Client: The target is the phosphocarrier protein HPr from Rhodospirillales, possibly just one domain of it. Where does my nanobody sit?

Consultant: On a patch of helices and neighbouring loops. Every structure and outcome here is computed, and none is measured.

Client: The target sequence is: MTIKKELEIINQRGLHARAASKLVDVVKKYKSRVTVSKSGQKVTGNSILGLMMLAAGFGDKVIFEVTGEDEQESFEAIKILINNRFDEE

The starting nanobody, numbered sequentially rather than by an antibody scheme, is: QVQLQESGGGLVQPGGSLRLSCAASGDISNINHRGWYRQSPGKQRELVATIFVDGQTLHVYSVKGRFTISRENAKNAWYLQMNSLKPEDTGVYYCHARFPSGGHSWGQGTQVTVSS

A model of the two together, with the target as the first chain:
């Protein structure tokens, strides 16, 4: 089964290096595979450089695809991180 | 096989506090993640907080600053300290553990009711 859900980037600096690093840290806590996409461009959720290449800024919507035994936990953790604005403004 | 048991739920007035406890028994040598979920009536179960093996924590935005997940490795237990409780925190709270093998366990749930 695969989770495919859209989340909005709500931190002011968007998916820059620090935010991307935090996202990768969360993704790596789980066994599920994470694919992140914006505007038809897809990247793996465990690549900081890949995530930064999406150029997702404040207000941008990004699709997360999460597949694995712990996909629900992984997605919920990702959602928490994003909704907490990556612990920044 | 790991068994989880929640305690500490109950009825509390808005602004009050509760401390939930999750006790793990059985083969508990390798717990990857420890967490707390809640389910309000008519809603899906949601993650409230998790603590990872390295001690890093996540808390859902609506409880940030009010709830704190913690663990006590010597007792194979983890806790949810809930302060400044609001009616919207009402629900059944479940503890959850994920293992390196990919398996997981849920507790039976404890009711938390925040009402005047």
């Amino acid at each position: 089964m695969t989770i495919k859900k859209e989340l909005e980037i709500i931190n002011q600096r968007g998916l820059h290096a620090r935010a991307a690093s935090k996202l990768v840290d969360v993704v790596k806590k789980y066994k599920s595979r994470v694919t992140v996409s914006k505007s038809g461009q897809k990247v793996t959720g465990n690549s900081i450089l890949g995530l930064m290449m999406l150029a997702a800024g404040f207000g941008d919507k990004v699709i997360f695809e999460v597949t694995g035994e712990d996909e629900q936990e992984s997605f919920e953790a990702i959602k928490i991180l994003i909704n907490n604005r990556f612990d920044e403004e | 096989q790991v068994q989880l048991q929640e305690s500490g739920g109950g009825l509390v007035q808005p602004g009050g506090s509760l401390r939930l406890s999750c006790a793990a028994s059985g083969d508990i040598s390798n717990i990857n993640h420890r967490g707390w979920y809640r389910q309000s009536p008519g809603k899906q179960r949601e993650l409230v907080a998790t603590i990872f093996v390295d001690g890093q924590t996540l808390h859902v935005y609506s409880v940030k600053g009010r709830f704190t997940i913690s663990r006590e490795n010597a007792k194979n237990a983890w806790y949810l300290q809930m302060n400044s409780l609001k009616p919207e925190d009402t629900g059944v709270y479940y503890c959850h553990a994920r293992f390196p093998s990919g398996g997981h366990s849920w507790g039976q749930g404890t009711q938390v009711t925040v009402s005047s």

All edits are in the nanobody. Leu58 in CDR2 packs against target Ala77 and Ile80, and the backbone of Pro100 in CDR3 hydrogen-bonds to target Lys31. Is Leu58→Tyr with Pro100→Lys likely to hurt the interaction?

Consultant: Yes, predicted binding falls sharply, and no reliable pose emerges. Tyrosine may crowd the helix, but the edits aren't separated.

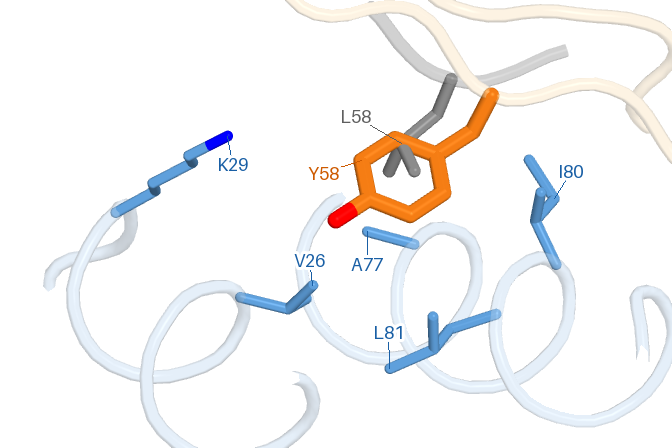
Leu58→Tyr near target Ala77 and Ile80, with the old side chain gray, the new one orange and target residues blue. Only one of the repeated predictions is pictured each time, with dashes for its possible hydrogen bonds; a bond that most other predictions lack is treated as absent in the text.

Client: Phe52 in CDR2 rests on target Lys29 and Tyr30, and His96 in CDR3 on target Glu73. Is Phe52→Asn with His96→Tyr likely to strengthen binding?

Consultant: No, binding is predicted to be far weaker, with no dependable pose. Losing the ring at 52 could contribute.

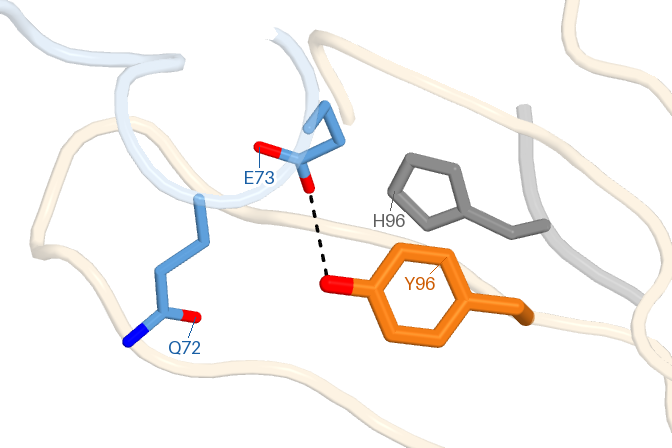
His96→Tyr near target Gln72 and Glu73.

Client: What does Leu58→Phe alone do, against target Ala77 and Ile80?

Consultant: It greatly weakens predicted binding, leaving the placement uncertain. An aromatic ring is probably too bulky for this hydrophobic spot.

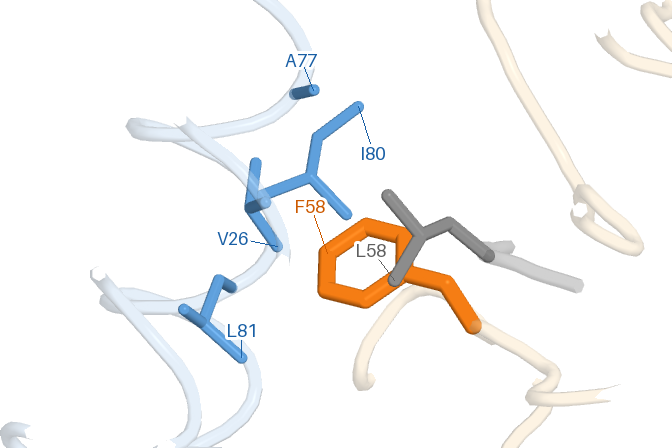
Leu58→Phe near target Ala77 and Ile80.

Client: His33 in CDR1 touches target Tyr30 and hydrogen-bonds to target Lys29's backbone. Would His33→Trp hurt?

Consultant: Yes, it likely does, so the starting design remains the current lead. Tryptophan covers target Tyr30, Asp70 and Glu73 but makes no hydrogen bond, which may offset the wider contact.

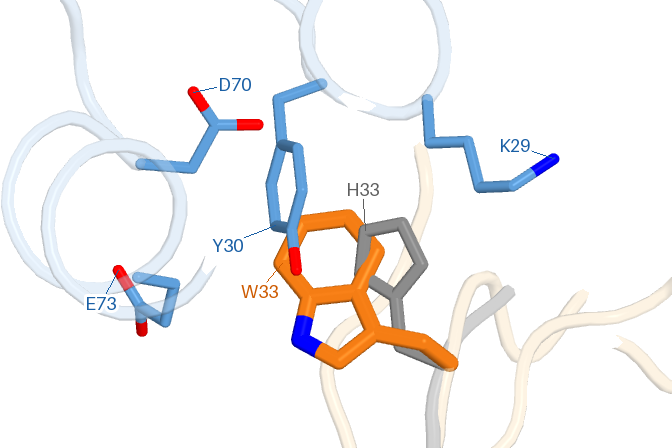
His33→Trp near target Lys29, Tyr30, Asp70 and Glu73.

Client: Phe52 lies on target Lys29 and Tyr30, while His104 in CDR3 grazes target Glu73. Should Phe52→Tyr with His104→Arg strengthen binding?

Consultant: Yes, by the prediction, and this mutant becomes the current lead. Tyr52 keeps the packing and adds a hydrogen bond to target Tyr30. Arg104 forms salt bridges with target Glu69 and Glu73 and hydrogen-bonds to Glu69's backbone. Either edit could account for the gain.

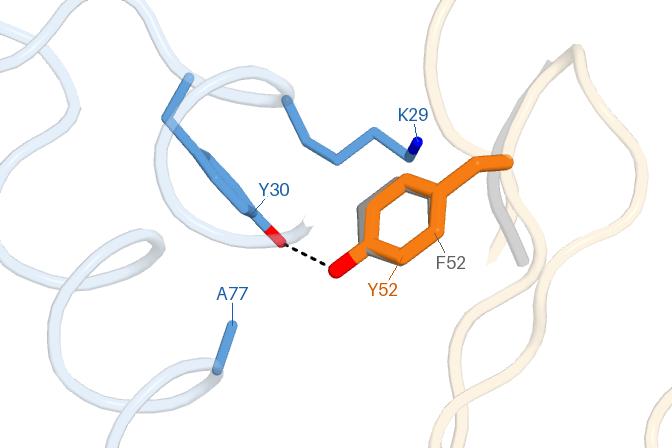
Phe52→Tyr near target Lys29, Tyr30 and Ala77.

Client: Arg98 in CDR3 now forms salt bridges with target Glu69, Asp70 and Glu73. What does Arg98→Phe do?

Consultant: It strengthens predicted binding and joins the current lead. Phe98 packs against target Glu69 and Asp70, and the nanobody's His96 gains a hydrogen bond to target Glu73, though His33 and Pro100 lose theirs. Exposed salt bridges may be worth less here than a ring covering the side-chain carbons.

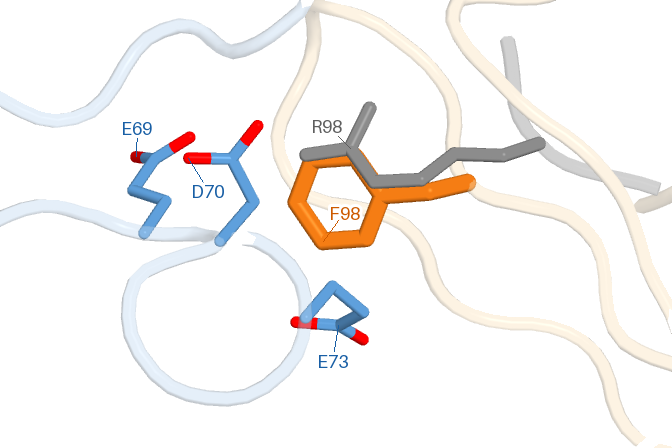
Arg98→Phe near target Glu69, Asp70 and Glu73.

Client: Thr50 in CDR2 skims target Tyr30, and Phe98 covers target Glu69 and Asp70. Is Thr50→Asp with Phe98→Asn likely to hurt?

Consultant: Yes, badly, in the model. Asp50 remains peripheral, Asn98 only brushes target Glu73, and His96 lets go of that glutamate. Lost packing or added negative charge near acidic residues could be responsible.

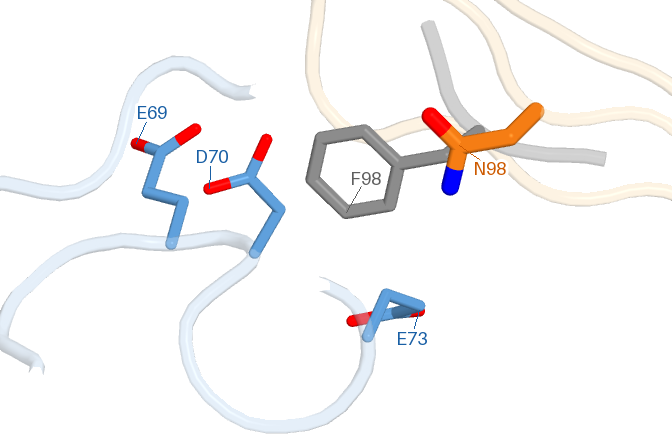
Phe98→Asn near target Glu69, Asp70 and Glu73.

Client: Pro100 now leans on target Lys31. Is Pro100→Arg likely to strengthen binding?

Consultant: No, it is predicted to be about neutral and isn't kept. Arg100 hydrogen-bonds to target Lys31 through its backbone, so the side chain seems to add little.

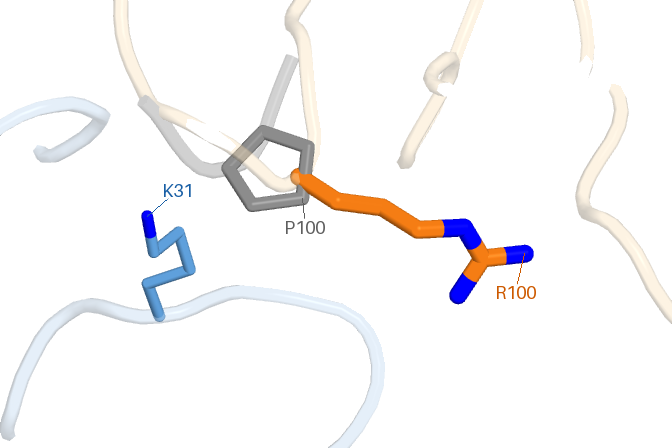
Pro100→Arg beside target Lys31.

Client: What about Thr50→Tyr with Pro100→Val, beside target Tyr30 and Lys31 respectively?

Consultant: Predicted binding weakens greatly. Tyr50 hardly reaches target Tyr30 and Glu73, Val100's backbone bonds to target Lys31, and His33 loses contact with target Glu73. These changes don't readily explain so large a drop.

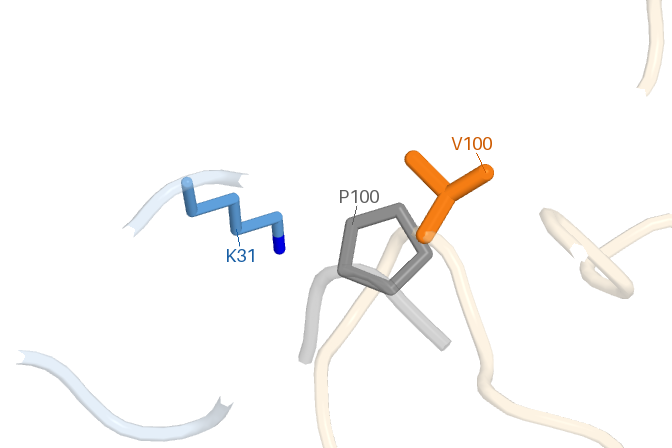
Pro100→Val beside target Lys31.

Client: Asn32 in CDR1 lightly touches target Lys29, Tyr30, Lys31 and Asp70, while His33 packs on target Tyr30, Asp70 and Glu73. Would Asn32→Ser with His33→Tyr hurt?

Consultant: No, it should actually help, and both edits enter the current lead. Tyr33 retains the packing and hydrogen-bonds to target Asp70, and Pro100 regains its backbone bond. Ser32 makes no lasting contact. The hydroxyl on the ring plausibly helps, although serine might contribute by shaping the loop.

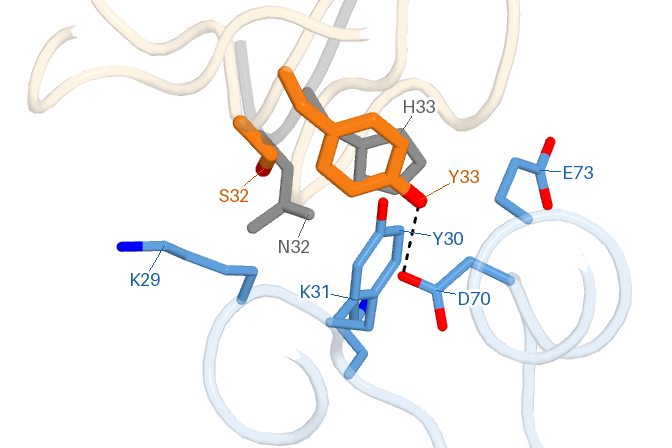
His33→Tyr and Asn32→Ser near target Lys29, Tyr30, Lys31, Asp70 and Glu73.

Client: With Tyr33 bonded to target Asp70 and Leu58 against target Ala77, is Tyr33→Glu with Leu58→Asp likely to strengthen binding?

Consultant: No, predicted binding collapses, with no trustworthy pose. Glu33 would face like charges and Asp58 a hydrophobic surface, and either could be costly.

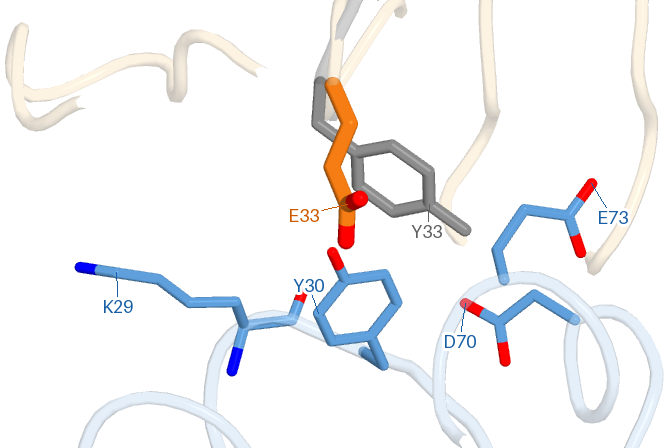
Tyr33→Glu, laid onto the current lead's pose, near target Tyr30, Asp70 and Glu73.

Client: What does Tyr33→Phe with Thr50→Tyr do, given Tyr33's bond to target Asp70 and Thr50's faint contact with target Tyr30?

Consultant: It weakens modelled binding severely. Phe33 keeps target Tyr30 and Glu73 but loses Asp70, while Tyr50 packs on target Glu73. The missing hydroxyl may matter, but Tyr50 also appears in an earlier poor mutant.

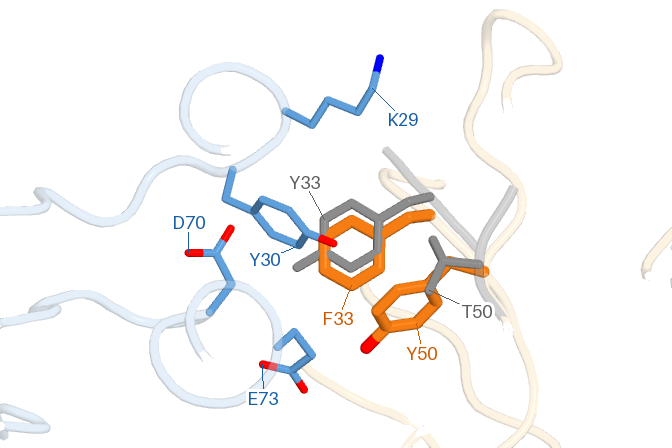
Tyr33→Phe and Thr50→Tyr near target Tyr30, Asp70 and Glu73.

Client: Tyr52 hydrogen-bonds to target Tyr30, and Phe98 lies over target Glu69 and Asp70. Is Tyr52→Phe with Phe98→Leu likely to hurt?

Consultant: Yes, a large loss is predicted. Phe52 still packs but cannot make that bond, and Leu98 trades target Glu69 for Glu73. Apparently, hydrophobic contact alone isn't enough at one or both positions.

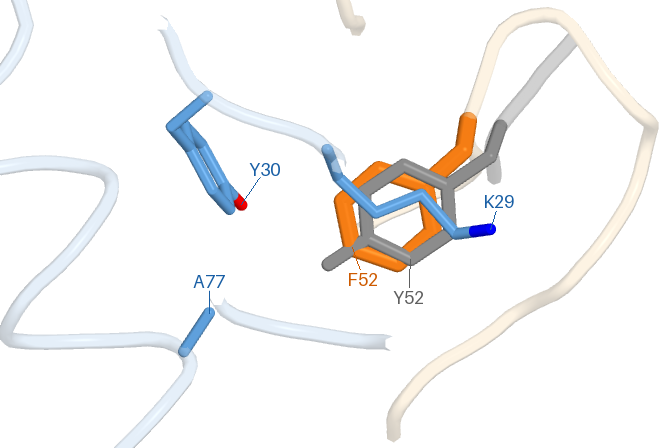
Tyr52→Phe near target Lys29, Tyr30 and Ala77.

Client: Tyr52 also packs on target Lys29, and Gly103 in CDR3 just reaches target Glu69. Should Tyr52→Glu with Gly103→Asn strengthen binding?

Consultant: No, binding is expected to be far weaker, and no convincing pose remains. Glutamate might pair with the lysine but gives up the ring, and replacing glycine could strain the loop.

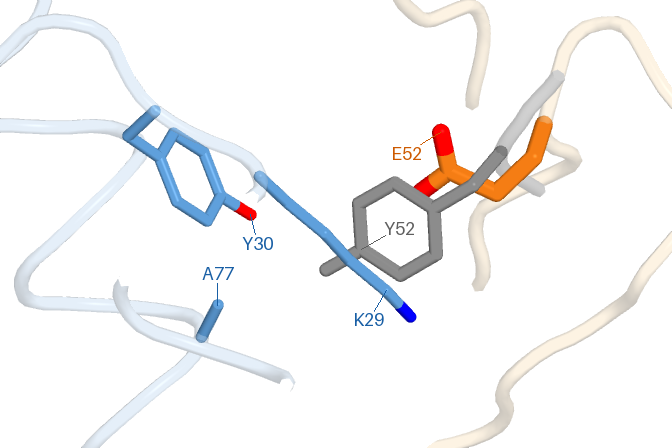
Tyr52→Glu near target Lys29, Tyr30 and Ala77.

Client: His96 hydrogen-bonds to target Glu73, and Phe98 rests on target Glu69 and Asp70. What does His96→Arg with Phe98→Thr do?

Consultant: It sharply weakens predicted binding. Arg96 forms a salt bridge with target Glu73, but Thr98 holds no steady contact and Tyr33 loses its bond to target Asp70. The charge pair seemingly cannot make up for those losses.

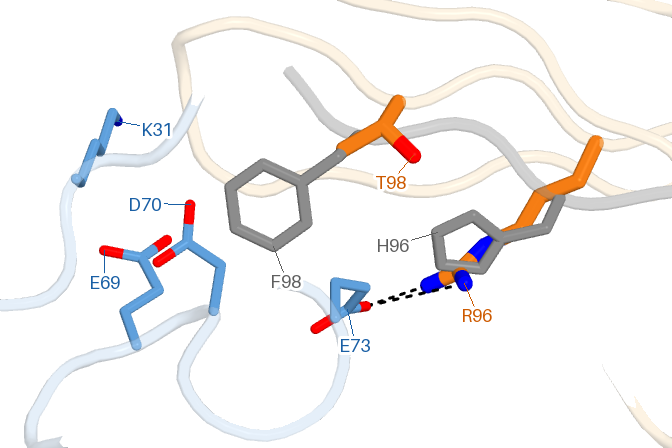
Phe98→Thr and His96→Arg near target Glu69, Asp70 and Glu73.

Client: Would Tyr52→Leu with His96→Asn hurt, given their hydrogen bonds to target Tyr30 and Glu73 respectively?

Consultant: Yes, heavily, according to the prediction. Leu52 keeps the packing without the bond, and Asn96 disengages. Nearby nanobody residues gain contacts with target Lys29, but these apparently don't compensate.

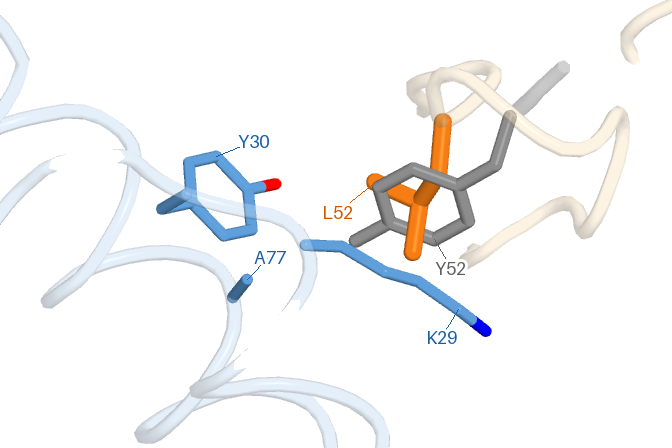
Tyr52→Leu near target Lys29, Tyr30 and Ala77.

Client: Leu58 touches target Ala77, while Arg104 holds target Glu69's backbone and forms a salt bridge with Glu73. Is Leu58→Ile with Arg104→Asn likely to strengthen binding?

Consultant: No, it probably weakens it. Ile58 packs on target Ala77 and Ile80. Asn104 keeps only a hydrogen bond to target Glu73, and His96 loses that partner. Arginine's charge and reach may be missed, though isoleucine could share the cost.

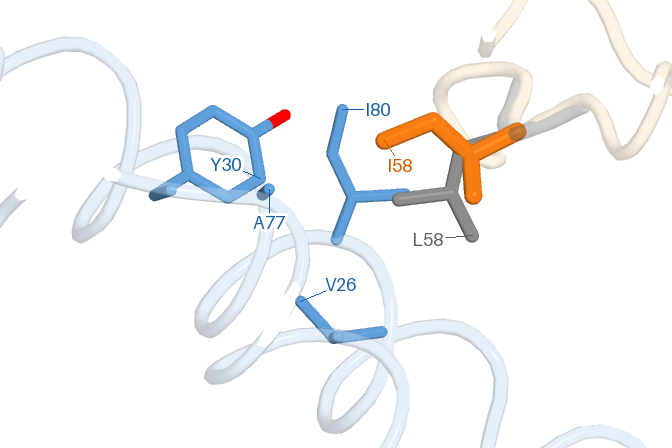
Leu58→Ile near target Ala77 and Ile80.

Client: Tyr33 spans target Tyr30, Asp70 and Glu73, and Phe98 covers target Glu69 and Asp70. What does Tyr33→Gly with Phe98→Tyr do?

Consultant: It greatly weakens predicted binding. Gly33 keeps no stable contact, while Tyr98 packs on target Tyr30 and Asp70 and takes over the hydrogen bond to Asp70. That probably cannot replace a whole ring at 33.

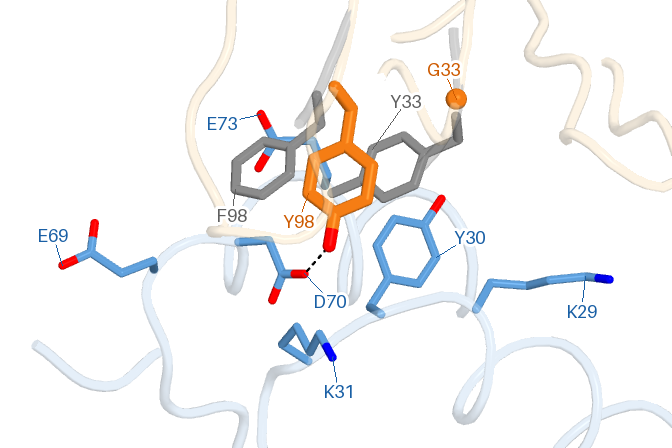
Phe98→Tyr and Tyr33→Gly near target Tyr30, Glu69, Asp70 and Glu73.

Client: Which design comes out best overall?

Consultant: The current lead, carrying Asn32→Ser, His33→Tyr, Phe52→Tyr, Arg98→Phe and His104→Arg. It is predicted to bind far better than the starting design, with a confidently modelled interface. Its sequence is: QVQLQESGGGLVQPGGSLRLSCAASGDISNISYRGWYRQSPGKQRELVATIYVDGQTLHVYSVKGRFTISRENAKNAWYLQMNSLKPEDTGVYYCHAFFPSGGRSWGQGTQVTVSS

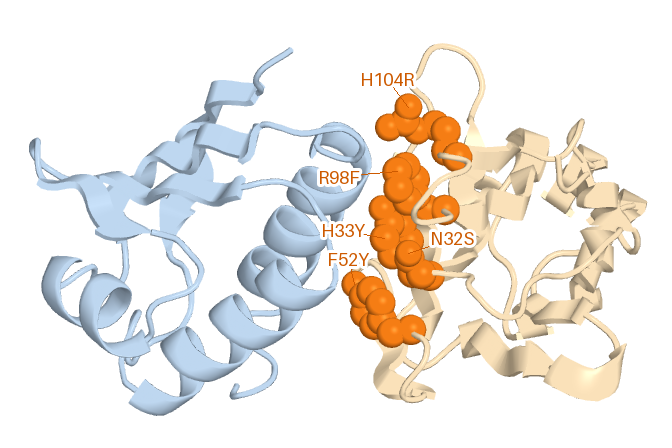
The final complex, with the target pale blue, the nanobody pale orange and side chains that differ from the start as orange spheres.

Client: So what does this target want from a binder?

Consultant: The predictions favor rings around target Tyr30 and the acidic cluster of Glu69, Asp70 and Glu73. The nanobody's Tyr33 and Tyr52 each combine packing with a hydrogen bond, while Phe98 simply packs. Arg104 supplies a long, positive side chain and His96 a hydrogen bond to target Glu73. Of these, only Phe98 has its benefit isolated by a single edit.

Against the helix, they favor a moderately sized aliphatic residue, Leu58. The nanobody's framework residues Leu47 and Val60 cover target Ile80, its His59 and Tyr61 hydrogen-bond to target Asn84, and its Asp54 and Lys64 pair with target Lys29 and Asp87. Those supporting positions stay unedited, so their preferences are unknown. Position 100 accepts proline or arginine.

The predictions argue against aromatics at 58 and tryptophan at 33. Less firmly, because the edits come in pairs, they discourage acids at 33, 50, 52 or 58, tyrosine at 50, and removing the rings at 33, 52 or 98.